# Mutating a minibinder against Frizzled-8-like

The target was a Frizzled-8-like protein, possibly a single domain of it.

Target sequence: AAASSSSSAKELSCQEITVPLCKGIGYNYTYMPNQFNHDTQDEAGLEVHQFWPLVEIQCSADLRFFLCSMYTPICLENYKKPLPPCRSVCERAKAGCAPLM

Starting binder: MRRALLRFQKRMLEGFRAGRPTRSSFLDGNWFFAEMNEDDPELRDAVDLARELERLVEEVSEEEDIEPFLNDPRVRALAERLLRRVEEALAAQ

All structures and outcomes here were computed, and none was measured in an experiment.

## Mutant 1

The binder received leucine in place of Thr22 and valine in place of Phe32. Thr22, in a loop, had rested on target Pro82, while Phe32, on helix 2, had nestled among target Phe51, Leu63, Phe66 and Leu67.

The predicted effect on binding was strongly unfavorable, so the starting binder remained the parent sequence. No reliable complex emerged. Valine may have been too small for that hydrophobic pocket, though the loop mutation could also have mattered.

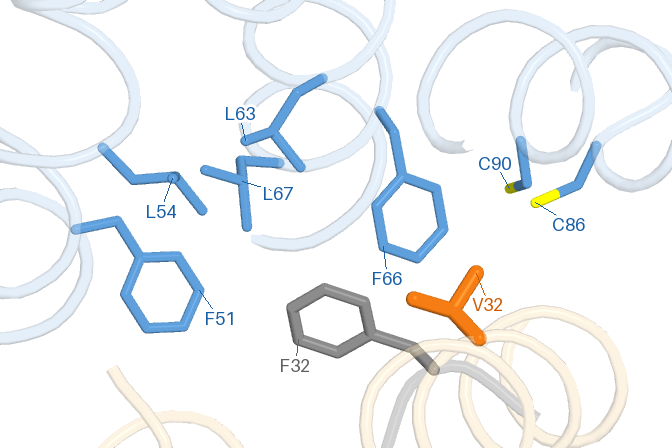
Valine (orange) in place of Phe32 (gray), with target residues including Phe51, Leu63, Phe66 and Leu67 in blue. These views use one predicted model apiece and draw its polar contacts as dashes; only those that persist from model to model count as bonds in the text.

## Mutant 2

This mutant had leucine in place of Phe8 and lysine in place of Glu35. On helix 1, Phe8 had touched target Phe36, Phe66, Met70 and Tyr71. On helix 2, Glu35 had formed a salt bridge with target Lys94.

Afterwards the binder was expected to bind far more loosely, and both mutations were dropped. Its placement was uncertain, but losing an aromatic ring and setting lysine against lysine were both plausible costs.

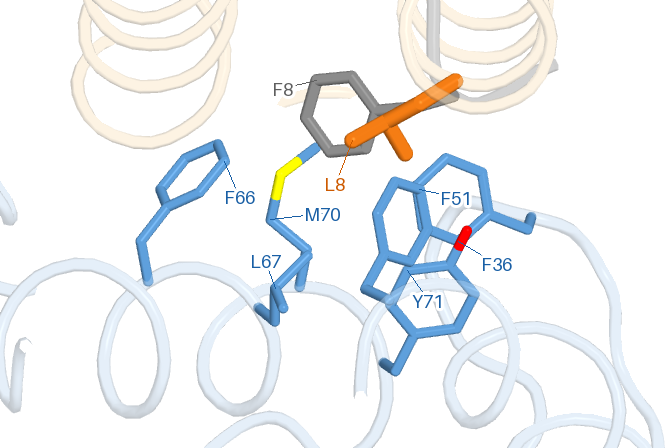
Leucine in place of Phe8, with target Phe36, Phe66, Met70 and Tyr71.

## Mutant 3

Glutamine went in place of Phe8, tyrosine in place of Arg11 and serine in place of Asp28. Phe8 had occupied the target's aromatic patch. Arg11, on helix 1, had touched target Phe36 and paired with Glu47, and Asp28, on helix 2, had paired with target Arg87.

The target was predicted to be bound far worse than by the parent sequence, which stayed. No dependable pose was available to apportion blame, although a polar amide seemed ill suited to the aromatic patch.

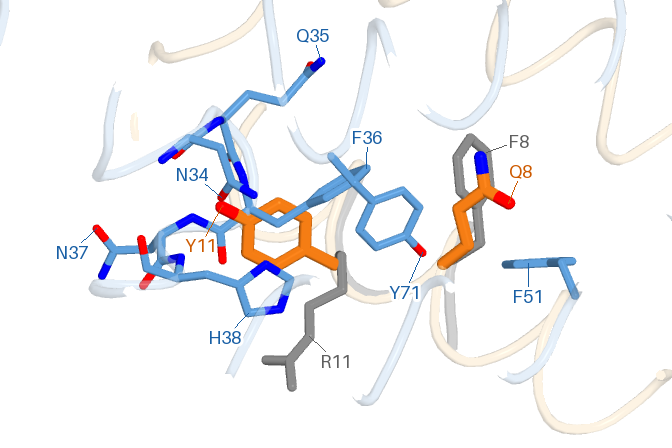
Glutamine in place of Phe8 and tyrosine in place of Arg11, overlaid on the parent's pose near target Phe36, Phe51 and Tyr71.

## Mutant 4

Here histidine stood in place of Arg11, the partner of target Glu47, and valine in place of Ser25, which had hydrogen-bonded from helix 2 to target Gln35.

Modelled binding was worse than that of the parent sequence, and neither mutation was kept. His11 still touched target Phe36 and Glu47, without the salt bridge. Val25 lay against target Gln35, Met70 and Pro82 but had no hydroxyl to offer. Either lost polar interaction might have contributed.

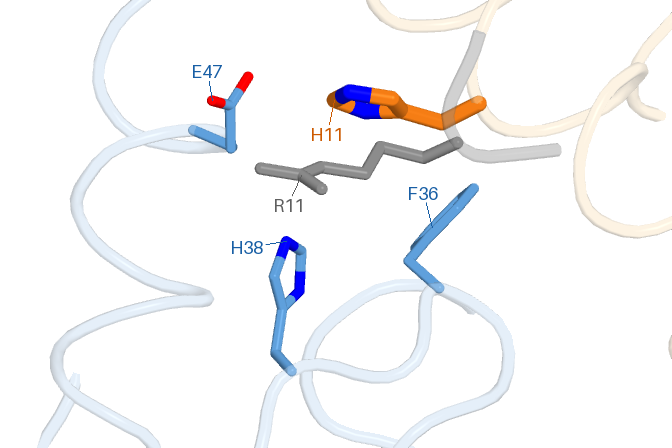
Histidine in place of Arg11, with target Phe36, His38 and Glu47.

## Mutant 5

The mutations were isoleucine in place of Thr22, arginine in place of Ser25 and asparagine in place of Asp28. The old residues had contacted target Pro82, Gln35 and Arg87, respectively.

Against the parent sequence, the mutant was computed to be weaker and was set aside. Ile22 only grazed target Gln35. Arg25 reached target Met70 and the Ser69 backbone, and Asn28 reached target Phe66, Cys90 and the Cys86 backbone. These contacts apparently did not replace the original ones, and binder Met1 and Arg20 also lost some packing.

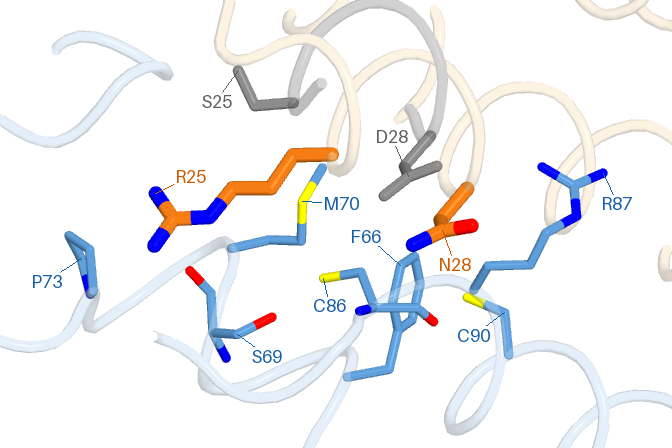
Arginine in place of Ser25 and asparagine in place of Asp28, with target Ser69, Met70, Cys86 and Arg87.

## Mutant 6

Histidine went in place of Arg20 and glutamine in place of Asp28. Arg20, in a loop, had lain along target Gln35 and Asn37 and hydrogen-bonded to the Gln35 backbone. Asp28 had paired with target Arg87.

The computed call on binding was unfavorable, leaving the parent sequence unchanged. His20 scarcely reached the old partners, and Gln28 bonded to the backbone of target Pro85. Shorter reach at 20 or the missing charge at 28 could have explained it.

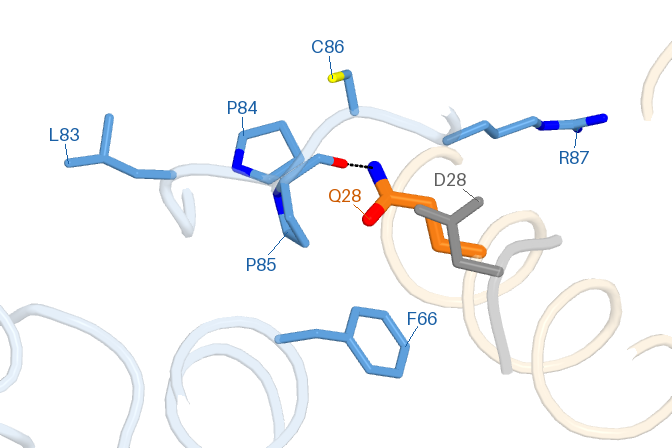
Glutamine in place of Asp28, with target Pro85, Cys86 and Arg87.

## Mutant 7

This mutant carried isoleucine in place of Phe8, at the target's aromatic patch, and methionine in place of Ser24, a helix 2 residue with no consistent target contact.

After these mutations, the binder was expected to hold much more loosely, and both were discarded. The complex could not be modelled with confidence. Branched isoleucine was probably a poor stand-in for a flat ring, though it was not tested alone.

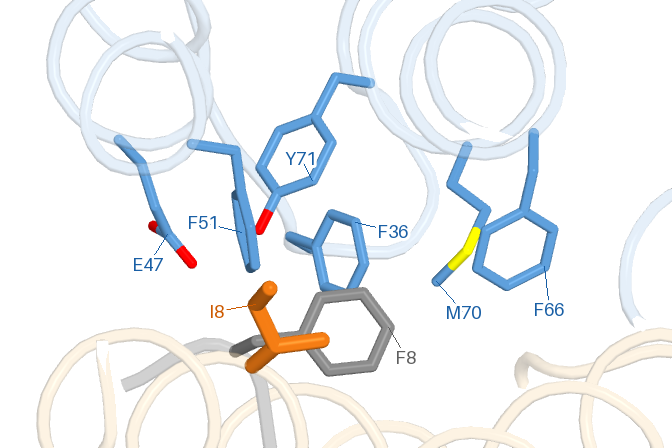
Isoleucine in place of Phe8, with target Phe36, Phe51, Met70 and Tyr71.

## Mutant 8

The binder took tryptophan in place of Ala4, threonine in place of Ser25 and isoleucine in place of Phe32. Ala4, on helix 1, had sat against target Gln50 and Phe51, Ser25 had bonded to target Gln35, and Phe32 had filled the hydrophobic pocket.

The target was expected to be bound far worse than by the parent sequence, which was retained. No convincing pose resulted. Crowding at 4 and a poorly filled pocket at 32 were reasonable suspects.

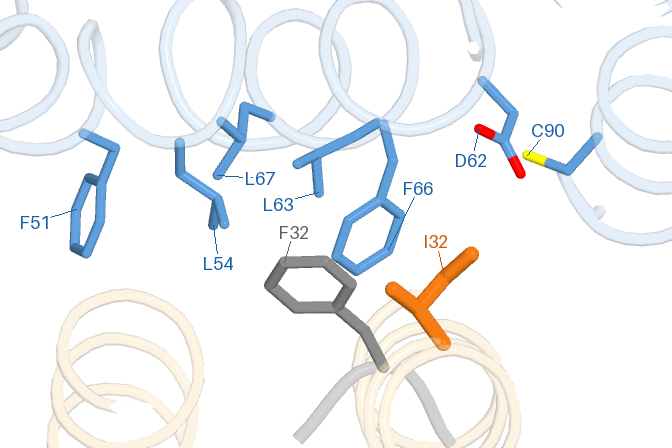
Isoleucine in place of Phe32, with target Phe51, Leu63, Phe66 and Leu67.

## Mutant 9

Aspartate went in place of Glu35, the partner of target Lys94, and proline in place of Glu54, which had formed a salt bridge from helix 3 to target Arg87.

Predicted binding was about on par with that of the parent sequence, so neither was adopted. Asp35 preserved the bridge to target Lys94, while Pro54 made no lasting contact. The bridge from 54 seemed dispensable, unless the two effects cancelled.

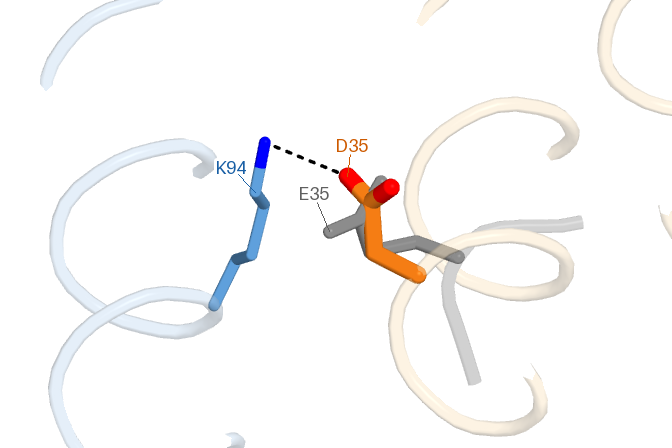
Aspartate in place of Glu35, with target Lys94.

## Mutant 10

Helix 1 received phenylalanine in place of Leu5, asparagine in place of Arg7 and leucine in place of Ala18. Leu5 had touched target Phe51, Arg7 had leaned on target Glu47, and Ala18 had lacked a regular partner.

Compared with the parent sequence, this mutant was predicted to be stronger, and it became the new parent. Phe5 met target Phe51, Asn7 hydrogen-bonded to target Gln50, and Leu18 reached target Asn37. Elsewhere, Arg20 gained target Pro33 and Met12 lost target Met70. Ring packing, the hydrogen bond and the added nonpolar surface could each have helped.

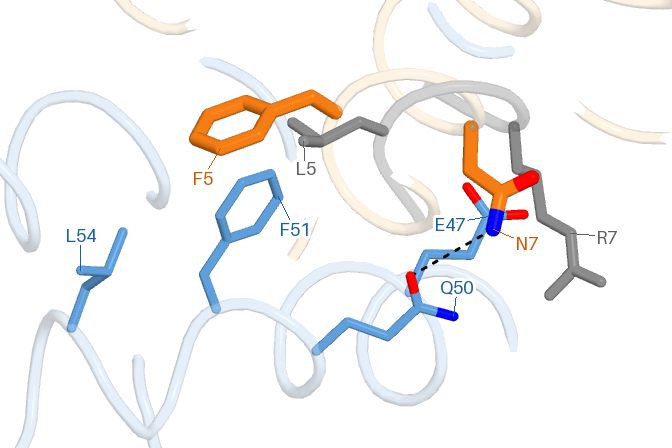
Phenylalanine in place of Leu5 and asparagine in place of Arg7, with target Glu47, Gln50, Phe51 and Leu54.

## Mutant 11

Two loop positions changed, with tryptophan in place of Arg20 and histidine in place of Glu38. Arg20 had spanned target Pro33, Gln35 and Asn37, hydrogen-bonding to the last, and Glu38 had paired with target Lys94.

The prediction for binding came out unfavorable, and the parent sequence stood. Trp20 kept target Pro33 and Gln35 but lost Asn37, and His38 had no stable partner. Binder Trp31 and Glu54 also let go of target Arg87. The lost polar interactions probably outweighed some new packing elsewhere.

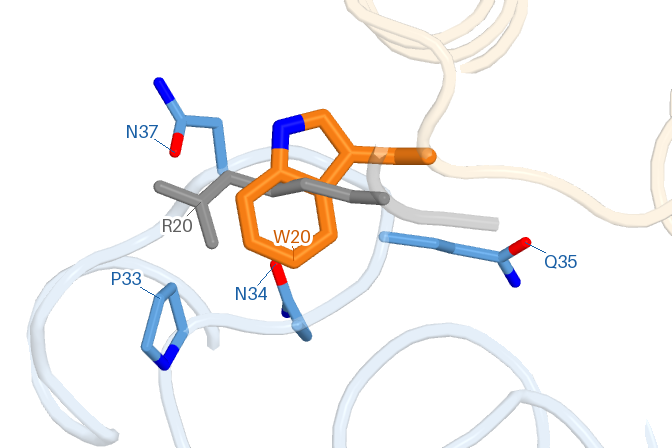
Tryptophan in place of Arg20, with target Pro33, Gln35 and Asn37.

## Mutant 12

Serine went in place of Arg11 and aspartate in place of Trp31. Arg11 had bonded to the backbone of target Phe36 and paired with Glu47. Trp31, on helix 2, had covered target Arg87, Cys90 and Glu91.

After this pair, the binder was predicted to bind tighter, and both mutations entered the parent sequence. Ser11 touched target Phe36 and hydrogen-bonded to Glu47, while Asp31 merely brushed target Arg87 and Cys90. The contacts did not explain the gain, but suggested that neither large side chain was essential.

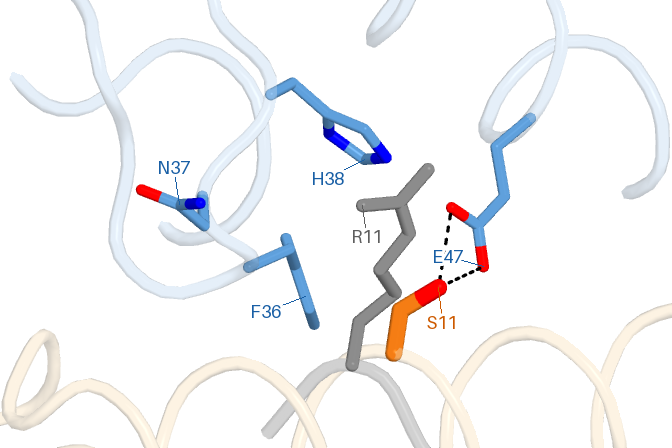
Serine in place of Arg11, with target Phe36 and Glu47.

## Mutant 13

This mutant had tryptophan in place of Phe8 and leucine in place of Ser11. Phe8 had lain among target Phe36, Phe51, Met70 and Tyr71, and Ser11 had bonded to target Glu47.

In the prediction, the target was bound far worse than by the parent sequence, so the pair was rejected. Trp8 additionally touched target Phe66 and Leu67, and Leu11 met target Glu47 without a hydrogen bond. The larger ring may have overfilled the patch, or leucine may have shielded the carboxylate from water without satisfying it.

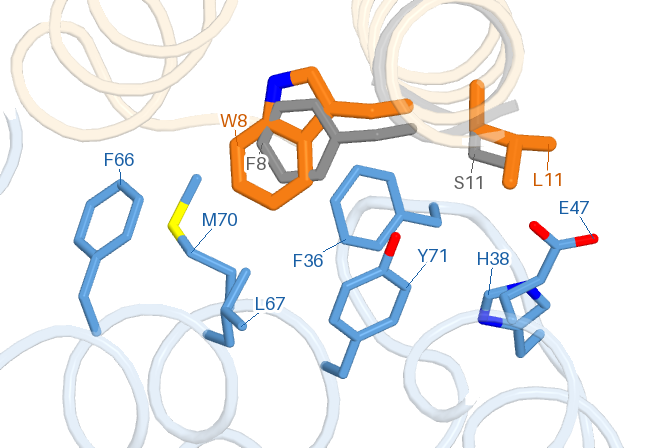
Tryptophan in place of Phe8 and leucine in place of Ser11, with target Phe36, Glu47, Phe66 and Leu67.

## Mutant 14

Phenylalanine went in place of Arg3, on helix 1, and aspartate in place of Glu35. Arg3 had only skimmed target Gln50, and Glu35 by now had little contact with target Cys90, Glu91 and Lys94.

Computed binding was better than that of the parent sequence, and both mutations were carried forward. Phe3 rested on target Gln50, and Asp35 formed a salt bridge with target Lys94 as binder Glu38 lost its own. Met1 gained target Met101 and Thr22 regained target Pro82, although Asp31 neared the like-charged target Glu91. Aspartate at 35 had brought no net gain in mutant 9, so Phe3 or the changed background may have mattered.

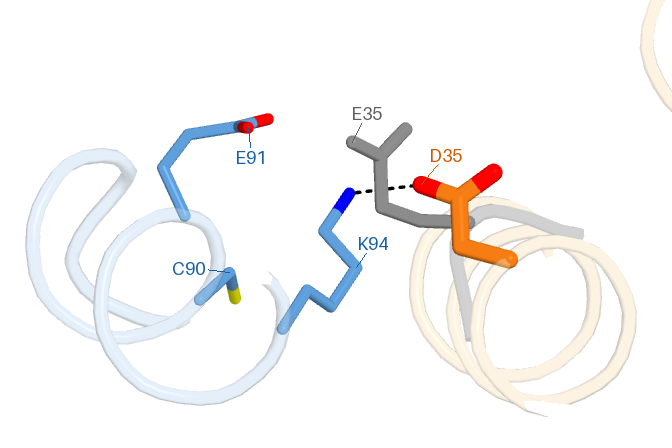
Aspartate in place of Glu35, with target Cys90, Glu91 and Lys94.

## Mutant 15

The binder's loop received glutamine in place of Arg20 and valine in place of Thr22. Arg20 had stretched across target Pro33, Gln35 and Asn37, and Thr22 had touched target Pro82.

Relative to the parent sequence, predicted binding was weaker, and neither mutation was kept. Gln20 held the hydrogen bond to target Asn37 but missed Pro33, and Val22 made no steady contact. The links from Ser25 to target Gln35 and from Asp65 to target Lys81 also vanished, suggesting that this loop helped position other contacts.

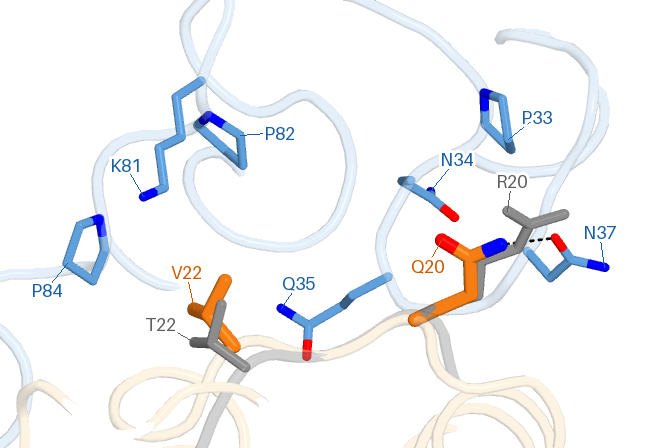
Glutamine in place of Arg20 and valine in place of Thr22, with target Pro33, Gln35, Asn37 and Pro82.

## Mutant 16

Leucine went in place of Phe3, lysine in place of Ala4 and histidine in place of Phe32. Phe3 had touched target Gln50, Ala4 had touched target Gln50 and Phe51, and Phe32 had occupied the hydrophobic pocket.

The modelled effect on binding was strongly unfavorable, and the parent sequence stayed. The binder could not be placed reliably. A long, charged residue at 4 and a polar ring at 32 both seemed mismatched to their surroundings.

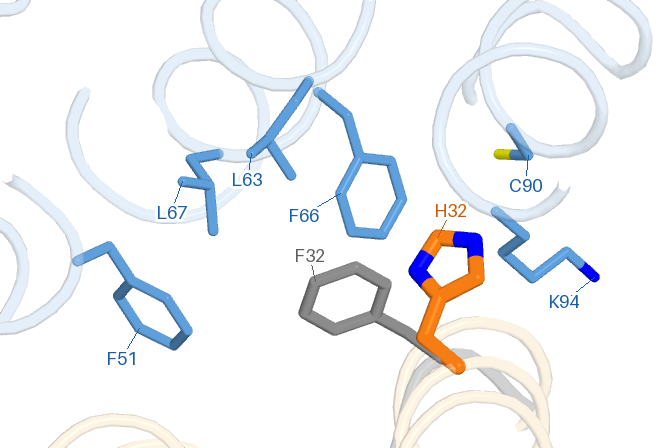
Histidine in place of Phe32, overlaid on the parent's pose among target Phe51, Leu63, Phe66 and Leu67.

## Mutant 17

The mutations were tyrosine in place of Phe5, which had contacted target Phe51, Leu54 and Met101, and proline in place of Leu18, which had touched target Asn37.

With these, the binder was predicted to bind far more loosely, and both were dropped. No trustworthy complex was obtained. The hydroxyl may have been unwelcome on a nonpolar surface, or proline may have distorted helix 1.

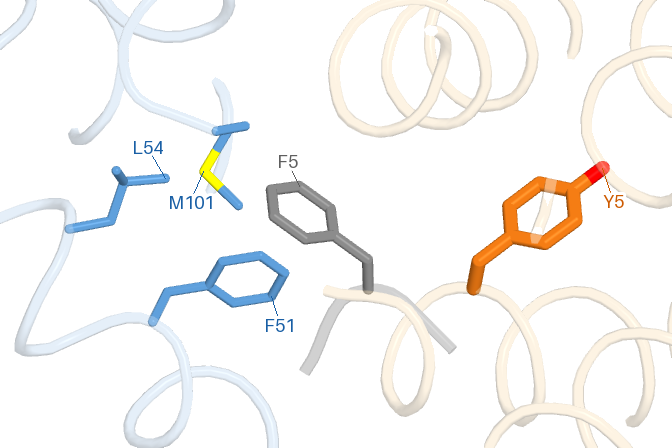
Tyrosine in place of Phe5, overlaid on the parent's pose beside target Phe51, Leu54 and Met101.

## Mutant 18

Aspartate went in place of Met1 and serine in place of Gly15. The N-terminal Met1 had lain on target Phe51, Leu54 and Met101, and Gly15, on helix 1, had hardly reached target Gln35 and Phe36.

The target was predicted to be held far worse than by the parent sequence, which was kept. Ser15 bonded to the backbone of target Gln35, but Asp1 left the interface, and binder Ser24 and Met36 lost some packing. A charge beside that hydrophobic surface was a likely cause, though crowding at 15 remained possible.

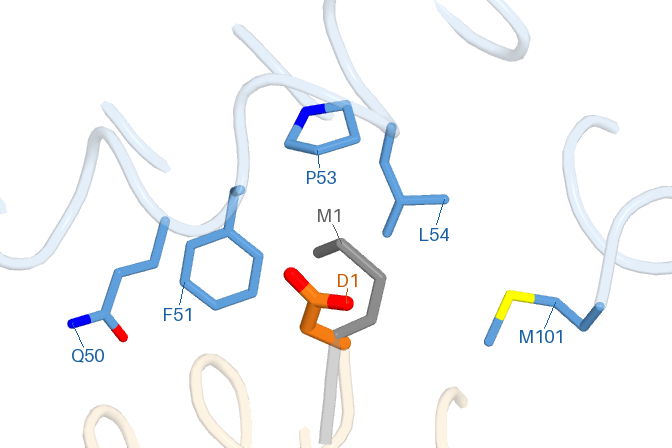
Aspartate in place of Met1, with target Phe51, Leu54 and Met101.

## What the predictions favored

The best design was mutant 14, which also carried the mutations of mutants 10 and 12. It was predicted to bind far better than the starting binder, with a confidently modelled interface.

Final sequence: MRFAFLNFQKSMLEGFRLGRPTRSSFLDGNDFFADMNEDDPELRDAVDLARELERLVEEVSEEEDIEPFLNDPRVRALAERLLRRVEEALAAQ

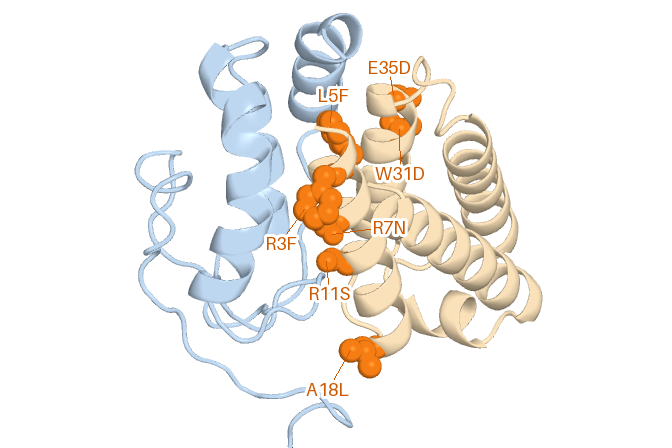
The final complex, with the target pale blue, the binder pale orange and side chains that differ from the start as orange spheres.

Mutations always came in groups, so preferences at single positions were inferences. The predictions favored a hydrophobic core around target Phe51. Binder Phe8 also met target Phe36, Met70 and Tyr71, and binder Phe32 met target Leu63, Phe66 and Leu67. Nonpolar Met1, Phe5 and Met36 extended this core toward target Met101, with a small Ala4 alongside.

Around the rim, they favored Phe3 and Asn7 at target Gln50, a hydrogen-bonding Ser11 at target Glu47, and an acid at 35 facing target Lys94. The target's loops were best served by binder Leu18, a long Arg20, and the small, polar Thr22 and Ser25.

The changes to avoid were smaller, larger or more polar replacements for Phe8, and aliphatic or polar ones for Phe32, since every such mutant was predicted to bind far worse. Mutants with a charge at 1, bulk at 4, proline at 18, lysine at 35 or a replacement for Arg20, Thr22, Ser25 or Asp28 were also disfavored, even when they made new contacts.